The target is the DNA-binding protein HU-beta from Pseudomonadota, which helps compact the bacterial chromosome. The site is a run of strands and adjoining loops, rich in arginine and lysine, with a few hydrophobic patches and acidic side chains.

Target sequence: MYCSGFTTHVAPENHMNITTERDFIVNKSELIEAIAQEADLSKASAAKALDGMISAVTNALKGGDTVTLVGFGTFYVGERAARAGRNPKTGEPLEIKAAKTPKFRAGKALKDAL

The starting design is a minibinder of 86 residues: MKIYTAKEVQEKEKPIMDELAKEYNVNYEFEDEGNGKLDILIFDGDFIIGALHQYAEIIDYGDTDEEFDKVAREMIREAIEKAKNR

Every structure here, and every effect on binding, comes from computation and has not been measured in an experiment.

At the start, the binder's third strand and the loop after it form backbone hydrogen bonds with target Thr66, Glu79, Ala84 and Arg86. Acidic binder side chains pair with target Arg83, Lys103 and Arg105. Each mutant carries substitutions in the binder and is compared with the running best, initially the starting design.

Is I48G with I59F a gain, a loss or neutral for binding? Binder Ile48, in the third strand, rests against target Thr74, Tyr76 and Arg105, while binder Ile59, in the following loop, touches target Ile96. The prediction is a large loss. No reliable bound arrangement emerges, so new contacts cannot be assigned. Glycine removes the packing side chain and makes a strand more flexible, a plausible cause, although the bulkier phenylalanine may contribute.

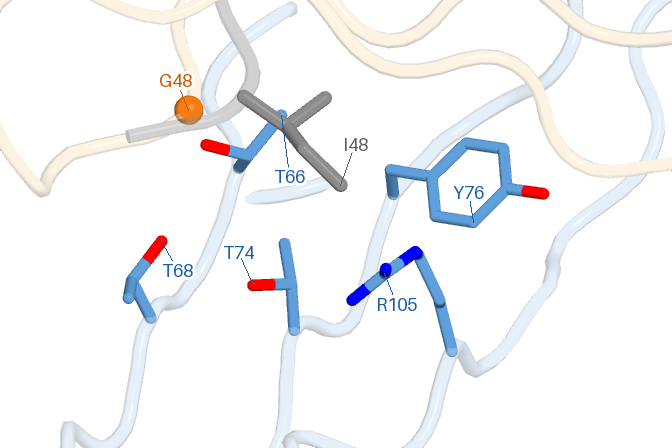
I48G is shown with target Thr66, Thr68, Thr74, Tyr76 and Arg105, with the old side chain gray, the new residue orange and the target's residues blue. Each close-up shows one of several predicted models, with close polar atoms joined by dashes; the discussion ignores those that don't recur across predictions.

What is the expected binding outcome of I3A with E29Q? Binder Ile3, in the opening loop, touches target Arg86, and binder Glu29, in the first strand, forms a salt bridge with target Arg105. Binding is expected to be about unchanged, and the starting design stays. Ala3 has no lasting contact, while Gln29 hydrogen-bonds to target Arg105. A neutral polar group seems an adequate partner there, and the Ile3 contact appears dispensable.

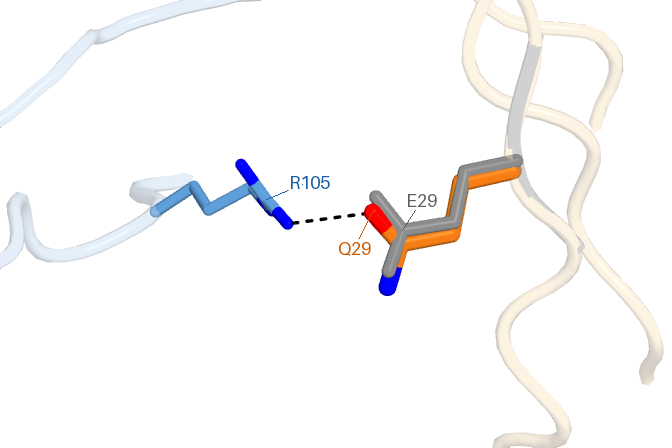
E29Q is shown beside target Arg105.

Does E31K with F47L strengthen the binder's hold? Binder Glu31, in the first strand, also pairs with target Arg105, and binder Phe47, in the third, lies against target Thr68. No, predicted binding stays roughly where it was, and neither substitution is kept. Lys31 loses the salt bridge and only grazes target Tyr76 and Phe104, while Leu47 still meets Thr68. Binder Phe43 takes over from Leu41 in packing against target Arg105. The lost bridge may be redundant because binder Glu29 serves the same arginine.

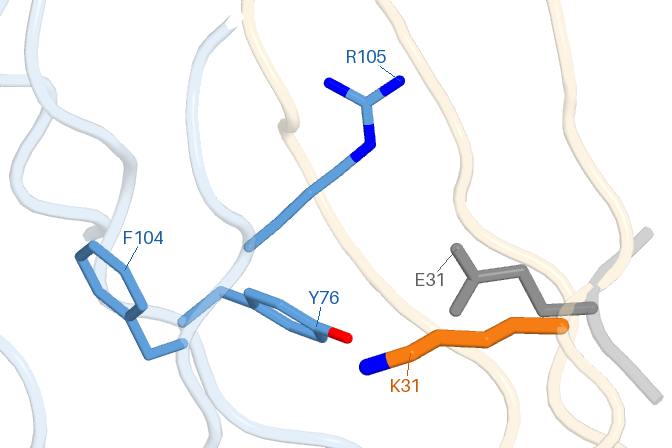
E31K is shown with target Tyr76, Phe104 and Arg105.

Could L41R with H53E cost the binder some of its grip? Binder Leu41, in the second strand, lies against target Tyr76 and Arg105. Binder His53, in the third, touches target Gly78 and Glu79 and shares a backbone hydrogen bond with the latter. No, the modelled grip tightens greatly, and this mutant becomes the running best.

Glu53 keeps the backbone bond and adds salt bridges to target Arg80 and Lys103 and a hydrogen bond to target Thr101. Arg41 preserves the packing and hydrogen-bonds to target Tyr76, though its charge sits close to that of target Arg105. Elsewhere, binder Tyr55 gains a hydrogen bond to target Arg80, binder Phe43 meets target Arg105, and binder Lys37 comes near the similarly charged target Lys103. A carboxylate between basic residues is a likely benefit, as is arginine's ability to pack with its stem and bond with its tip, but their shares cannot be separated.

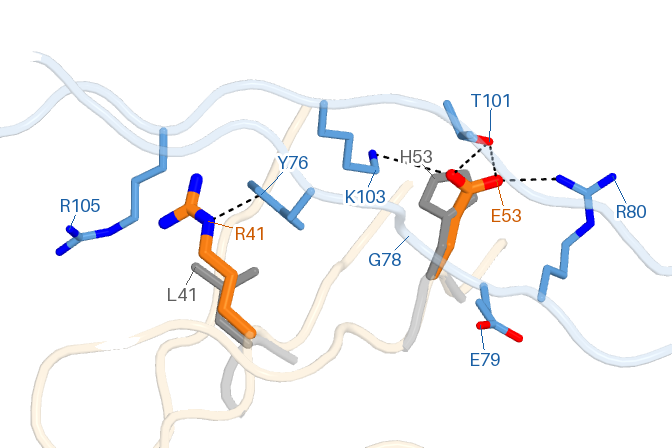
H53E and L41R are shown with target Tyr76, Gly78, Glu79, Arg80, Thr101, Lys103 and Arg105.

Is A51P with E57Q deleterious to binding? Binder Ala51, in the third strand, touches target Tyr76 and pairs its backbone with target Glu79, while binder Glu57, in the loop, only brushes target Pro88. Yes, it is predicted to be severely deleterious and is discarded. The model finds no dependable placement for the binder. Proline lacks an amide hydrogen and fits poorly within strands, so disrupted backbone pairing is the likelier explanation.

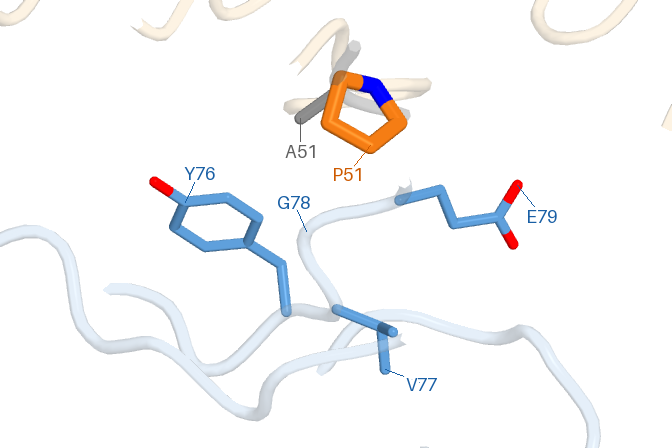
A51P is shown with target Tyr76, Val77, Gly78 and Glu79.

Does I58M with A72G count as a gain, a loss or neutral? Binder Ile58, in the loop, nestles against target Leu94 and Ile96 and bonds to the backbone of target Arg86. Binder Ala72, in the second helix, has no regular partner on the target. The computed result is neutral, and the running best stands. Met58 retains those contacts and reaches target Pro88, while Gly72 stays out of contact. Binder Ile59 and Asp60 lose their packing, which may offset the added reach.

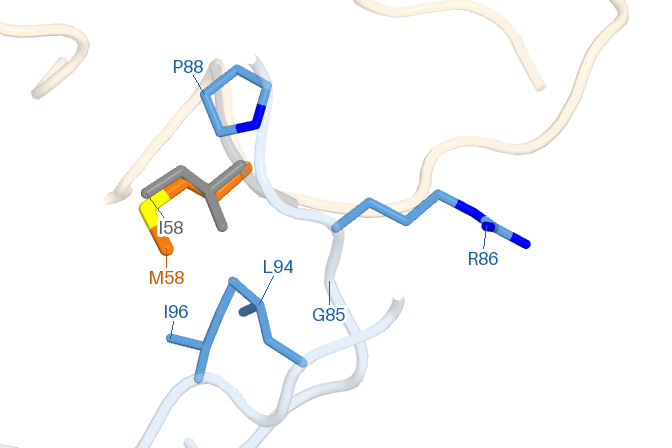
I58M is shown with target Gly85, Arg86, Pro88, Leu94 and Ile96.

What should be expected when I58M comes with K82R? Besides Ile58 on the target's Leu94 and Ile96 patch, this changes binder Lys82, which forms a salt bridge from the second helix to target Glu79. Binding is predicted to be essentially unchanged, so the pair is not kept. Met58 touches target Pro88 and Leu94 but leaves Ile96, and Arg82 maintains the bridge. Both substitutions conserve the original chemistry, which probably explains the tolerance.

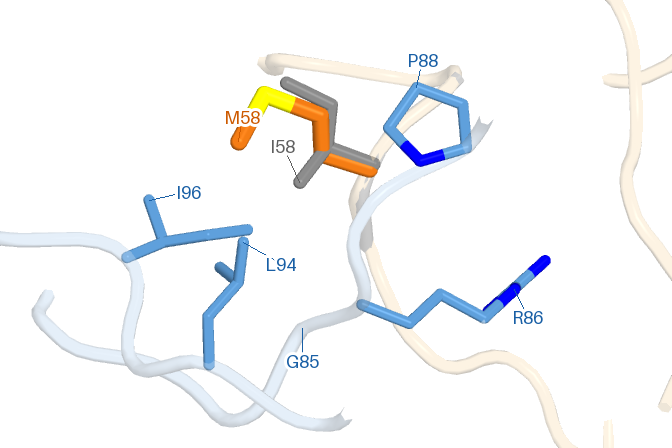
I58M is shown near target Arg86, Pro88, Leu94 and Ile96.

Does F47R with I58M make the binder hold on more firmly? Binder Phe47 covers target Thr68, and binder Ile58 meets target Leu94 and Ile96. No, the modelled hold is about the same, and the running best remains. Met58 again shifts toward target Pro88, and Arg47 finds no stable contact. Binder Ile48 loses its bond to target Thr66, and binder Glu53 its bridge to target Lys103. The packing at Thr68 apparently matters little.

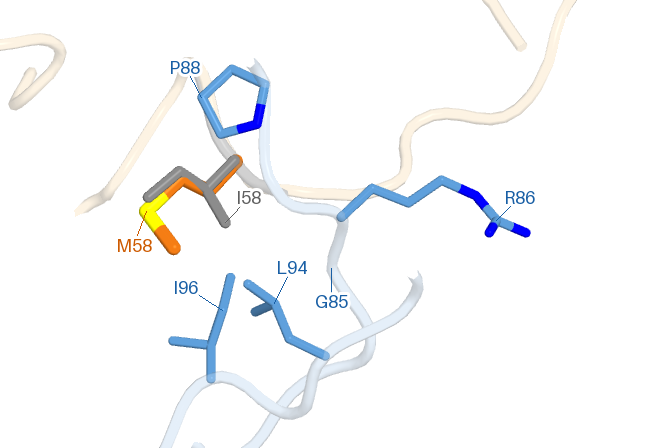
I58M is shown among target Gly85, Arg86, Pro88, Leu94 and Ile96.

Could I58D with E74A loosen the grip? Binder Ile58 occupies the same hydrophobic patch, whereas binder Glu74, in the second helix, scarcely reaches target Arg83 in the running best. Yes, the predicted grip loosens sharply, and the mutant is dropped. Asp58 keeps the backbone bond but gives up the packing, and Ala74 makes no steady contact. Binder Glu53 and Tyr55 also let go of target Arg80. Since methionine is tolerated at position 58, a short, charged side chain probably suits this greasy surface poorly, though removing Glu74 may add to the damage.

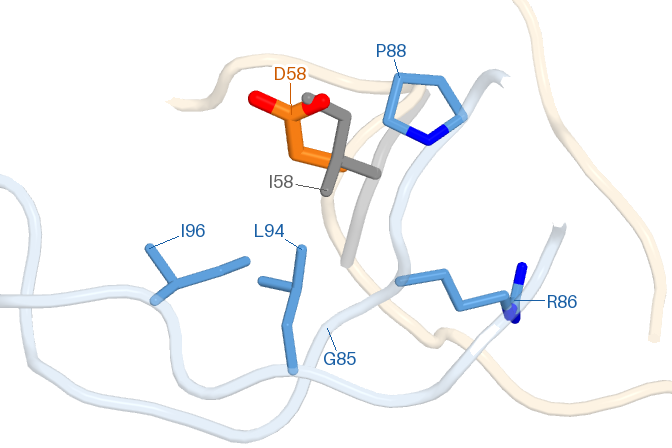
I58D is shown with target Gly85, Arg86, Pro88, Leu94 and Ile96.

Is I48L with E53K harmful to binding? Binder Ile48 fits against target Thr74, Tyr76 and Arg105, and binder Glu53 engages target Arg80, Thr101 and Lys103. Yes, the computed harm is large, and neither substitution is kept. No trustworthy complex is obtained. Lysine would put a positive charge between positive target residues, making repulsion a reasonable inference. Leucine's different branching and weaker preference for strands could also matter.

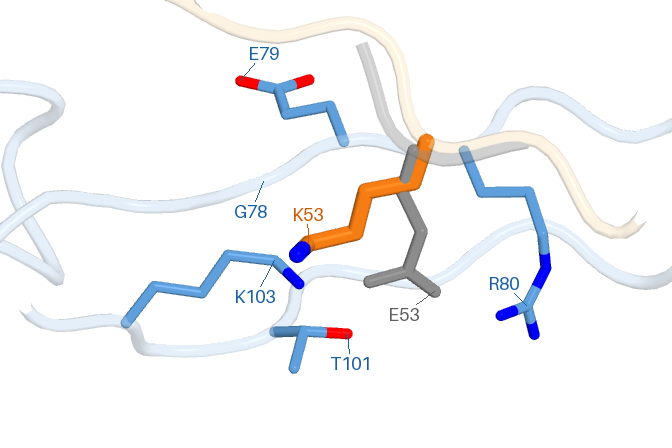
E53K, laid onto the earlier design's pose, is shown with target Gly78, Glu79, Arg80, Thr101 and Lys103.

Is F47Y with L52N a gain, a loss or neutral? Both positions are in the binder's third strand, where Phe47 meets target Thr68 and Leu52 just skims target Glu79. The prediction is neutral, leaving the running best in place. Tyr47 and Asn52 make much the same contacts as their predecessors. Binder Asp39 gains a hydrogen bond to target Tyr76 while binder Tyr55 loses its own to target Arg80, so the surrounding adjustments may balance out.

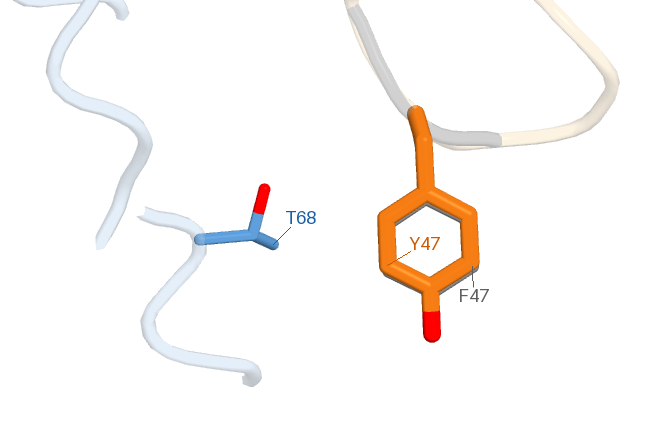
F47Y is shown beside target Thr68.

What binding outcome is expected from I48T with D60Y? Binder Ile48 spans target Thr74, Tyr76 and Arg105. Binder Asp60, in the loop, lies along target Ala84 and Gly85 and forms a salt bridge with target Arg86. Greatly diminished binding is expected, and the mutant is set aside. Both backbone bonds survive, but Thr48 packs only against Tyr76, and Tyr60 leans on target Arg86 without a salt bridge. Binder Arg41 also loses its hydrogen bond to target Tyr76. Reduced hydrophobic cover and the missing negative charge are both plausible causes.

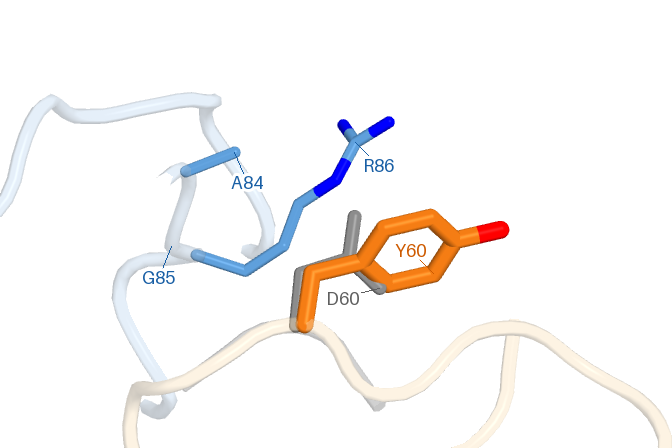
D60Y is shown with target Ala84, Gly85 and Arg86.

Does E57D with K82R strengthen the hold on the target? Binder Glu57 lightly touches target Pro88, and binder Lys82 pairs with target Glu79. No, computed binding stays about level, and the pair is not adopted. Asp57 grazes target Arg86 and Pro88, and Arg82 keeps the salt bridge. Bridges from binder Glu53 to target Lys103 and from binder Asp60 to target Arg86 disappear, suggesting that neither is essential.

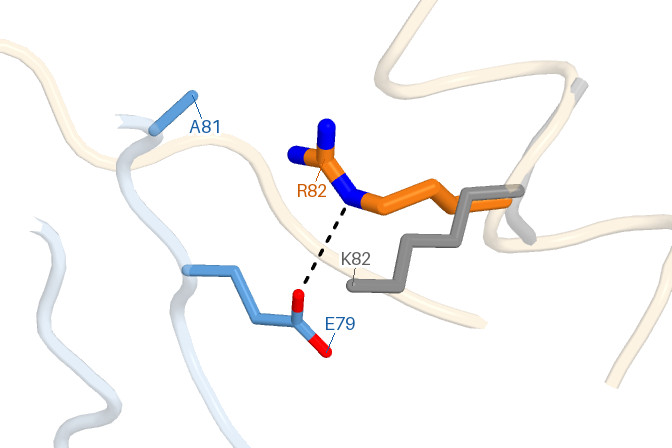
K82R is shown with target Glu79 and Ala81.

Could F43P with K82E cost some grip? Binder Phe43, in the second strand, rests on target Arg105, while binder Lys82 complements target Glu79. Yes, the modelled grip becomes far looser, and the running best stands. Pro43 hardly reaches the arginine, Glu82 sets its negative charge beside that of target Glu79, and binder Ile48 loses its bond to target Thr66. Strand distortion, charge repulsion or both could be responsible.

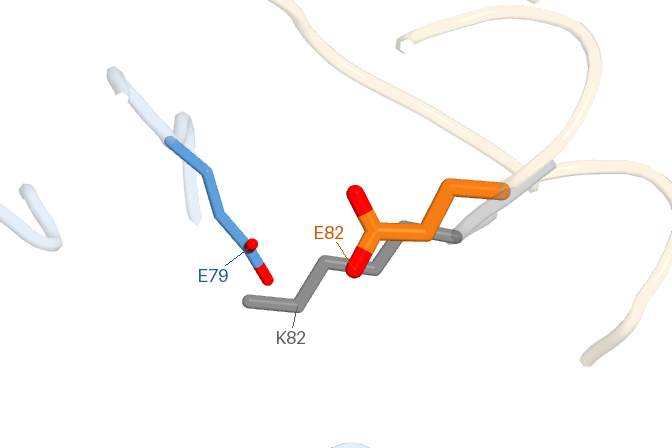
K82E is shown beside target Glu79.

Is A51M with Y55F deleterious? In the binder's third strand, Ala51 touches target Tyr76, and Tyr55 both packs against and hydrogen-bonds to target Arg80. Yes, predicted binding is weaker, and the mutant is not kept. Met51 retains its backbone bond and extends to target Gly78 and Lys103. Phe55 touches target Arg80 and Ile96 but lacks the hydroxyl for hydrogen bonding. That bond also vanishes in the neutral F47Y and L52N mutant, so crowding by methionine may be involved, but the contacts do not settle the cause.

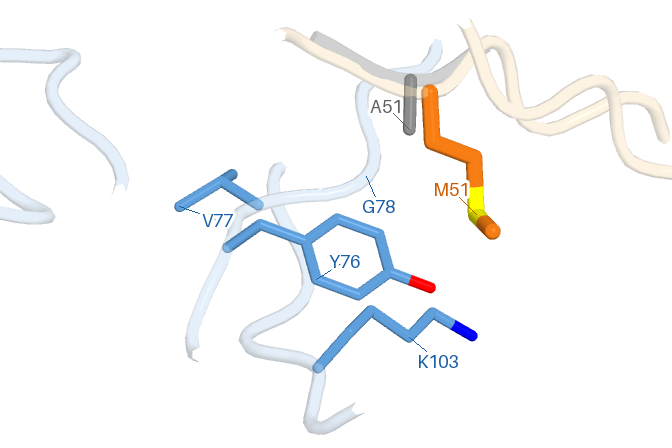
A51M is shown with target Tyr76, Val77, Gly78 and Lys103.

Do E57F and M75Y amount to a gain, a loss or no change? Binder Glu57 sits at the edge of contact with target Pro88, and binder Met75, in the second helix, lies against target Arg83. They are computed to be a loss and are left behind. Phe57 now packs against the proline and Tyr75 still meets the arginine, while binder Asp60 loses its packing on target Ala84. The larger rings may displace the loop, though the contacts offer no clear explanation.

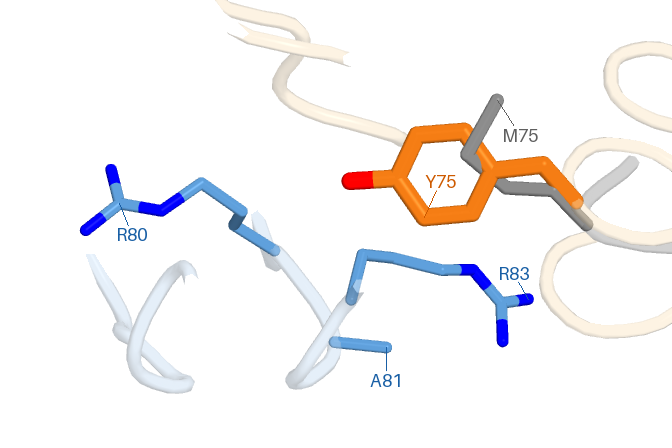
M75Y is shown with target Arg80, Ala81 and Arg83.

What is the expected outcome of K37I with K82R? Binder Lys37, in the second strand, lies near the likewise positive target Lys103, and binder Lys82 bridges to target Glu79. Binding is expected to improve, and this mutant becomes the running best. Ile37 makes no lasting target contact, and Arg82 preserves the bridge. Binder Asp39 and Glu53 now pack against target Lys103, and binder Tyr55 against target Ile96. Because the earlier mutants containing K82R are neutral, relief of repulsion at Lys103 is an attractive explanation, although K37I is never tested alone.

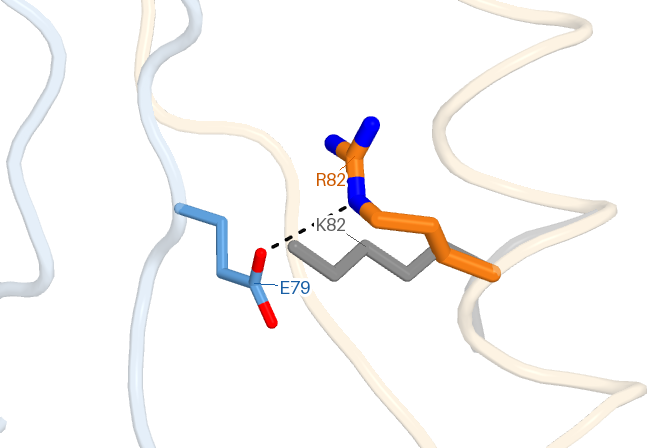
K82R is shown beside target Glu79.

This last mutant is the overall best. It carries K37I, L41R, H53E and K82R, and it is predicted to bind far better than the starting design, with a confidently modelled interface.

Final sequence: MKIYTAKEVQEKEKPIMDELAKEYNVNYEFEDEGNGILDIRIFDGDFIIGALEQYAEIIDYGDTDEEFDKVAREMIREAIERAKNR

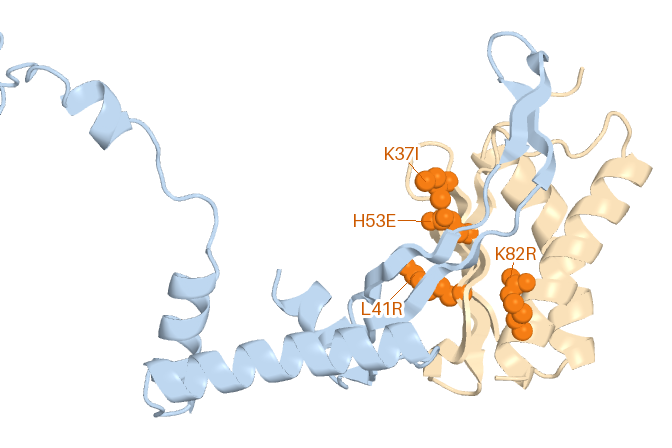
The whole final complex is shown with the target pale blue, the binder pale orange and the side chains that differ from the start as orange spheres.

The predictions favor a binder that lays an intact strand and loop along the target, with backbone hydrogen bonds from binder positions 48, 51, 58 and 60 and from Glu53. Hydrophobic side chains support this pairing: isoleucine at binder position 48 against target Thr74, Tyr76 and Arg105, and isoleucine or methionine at binder position 58 near target Leu94. The favored binder also keeps a small Ala51, with Phe43, Tyr55, Asp60 and Met75 against the target's arginines.

They also favor charges matched locally. Binder Glu53 sits between target Arg80 and Lys103, lysine or arginine at binder position 82 faces target Glu79, and binder position 37 is uncharged. Binder Arg41, which arrives together with Glu53, suggests that a nearby like charge is acceptable when the side chain also packs and hydrogen-bonds. Binder positions 3, 29, 31, 47, 52 and 72 accept the substitutions tried.

Because the substitutions come in pairs, warnings about individual positions remain inferences. The predictions argue against proline or glycine in the binder's contacting strands, small or polar residues at 48 and 58, a positive charge at 53, a negative charge at 82, and added bulk at 51, 57, 60 or 75, even where that bulk creates new contacts.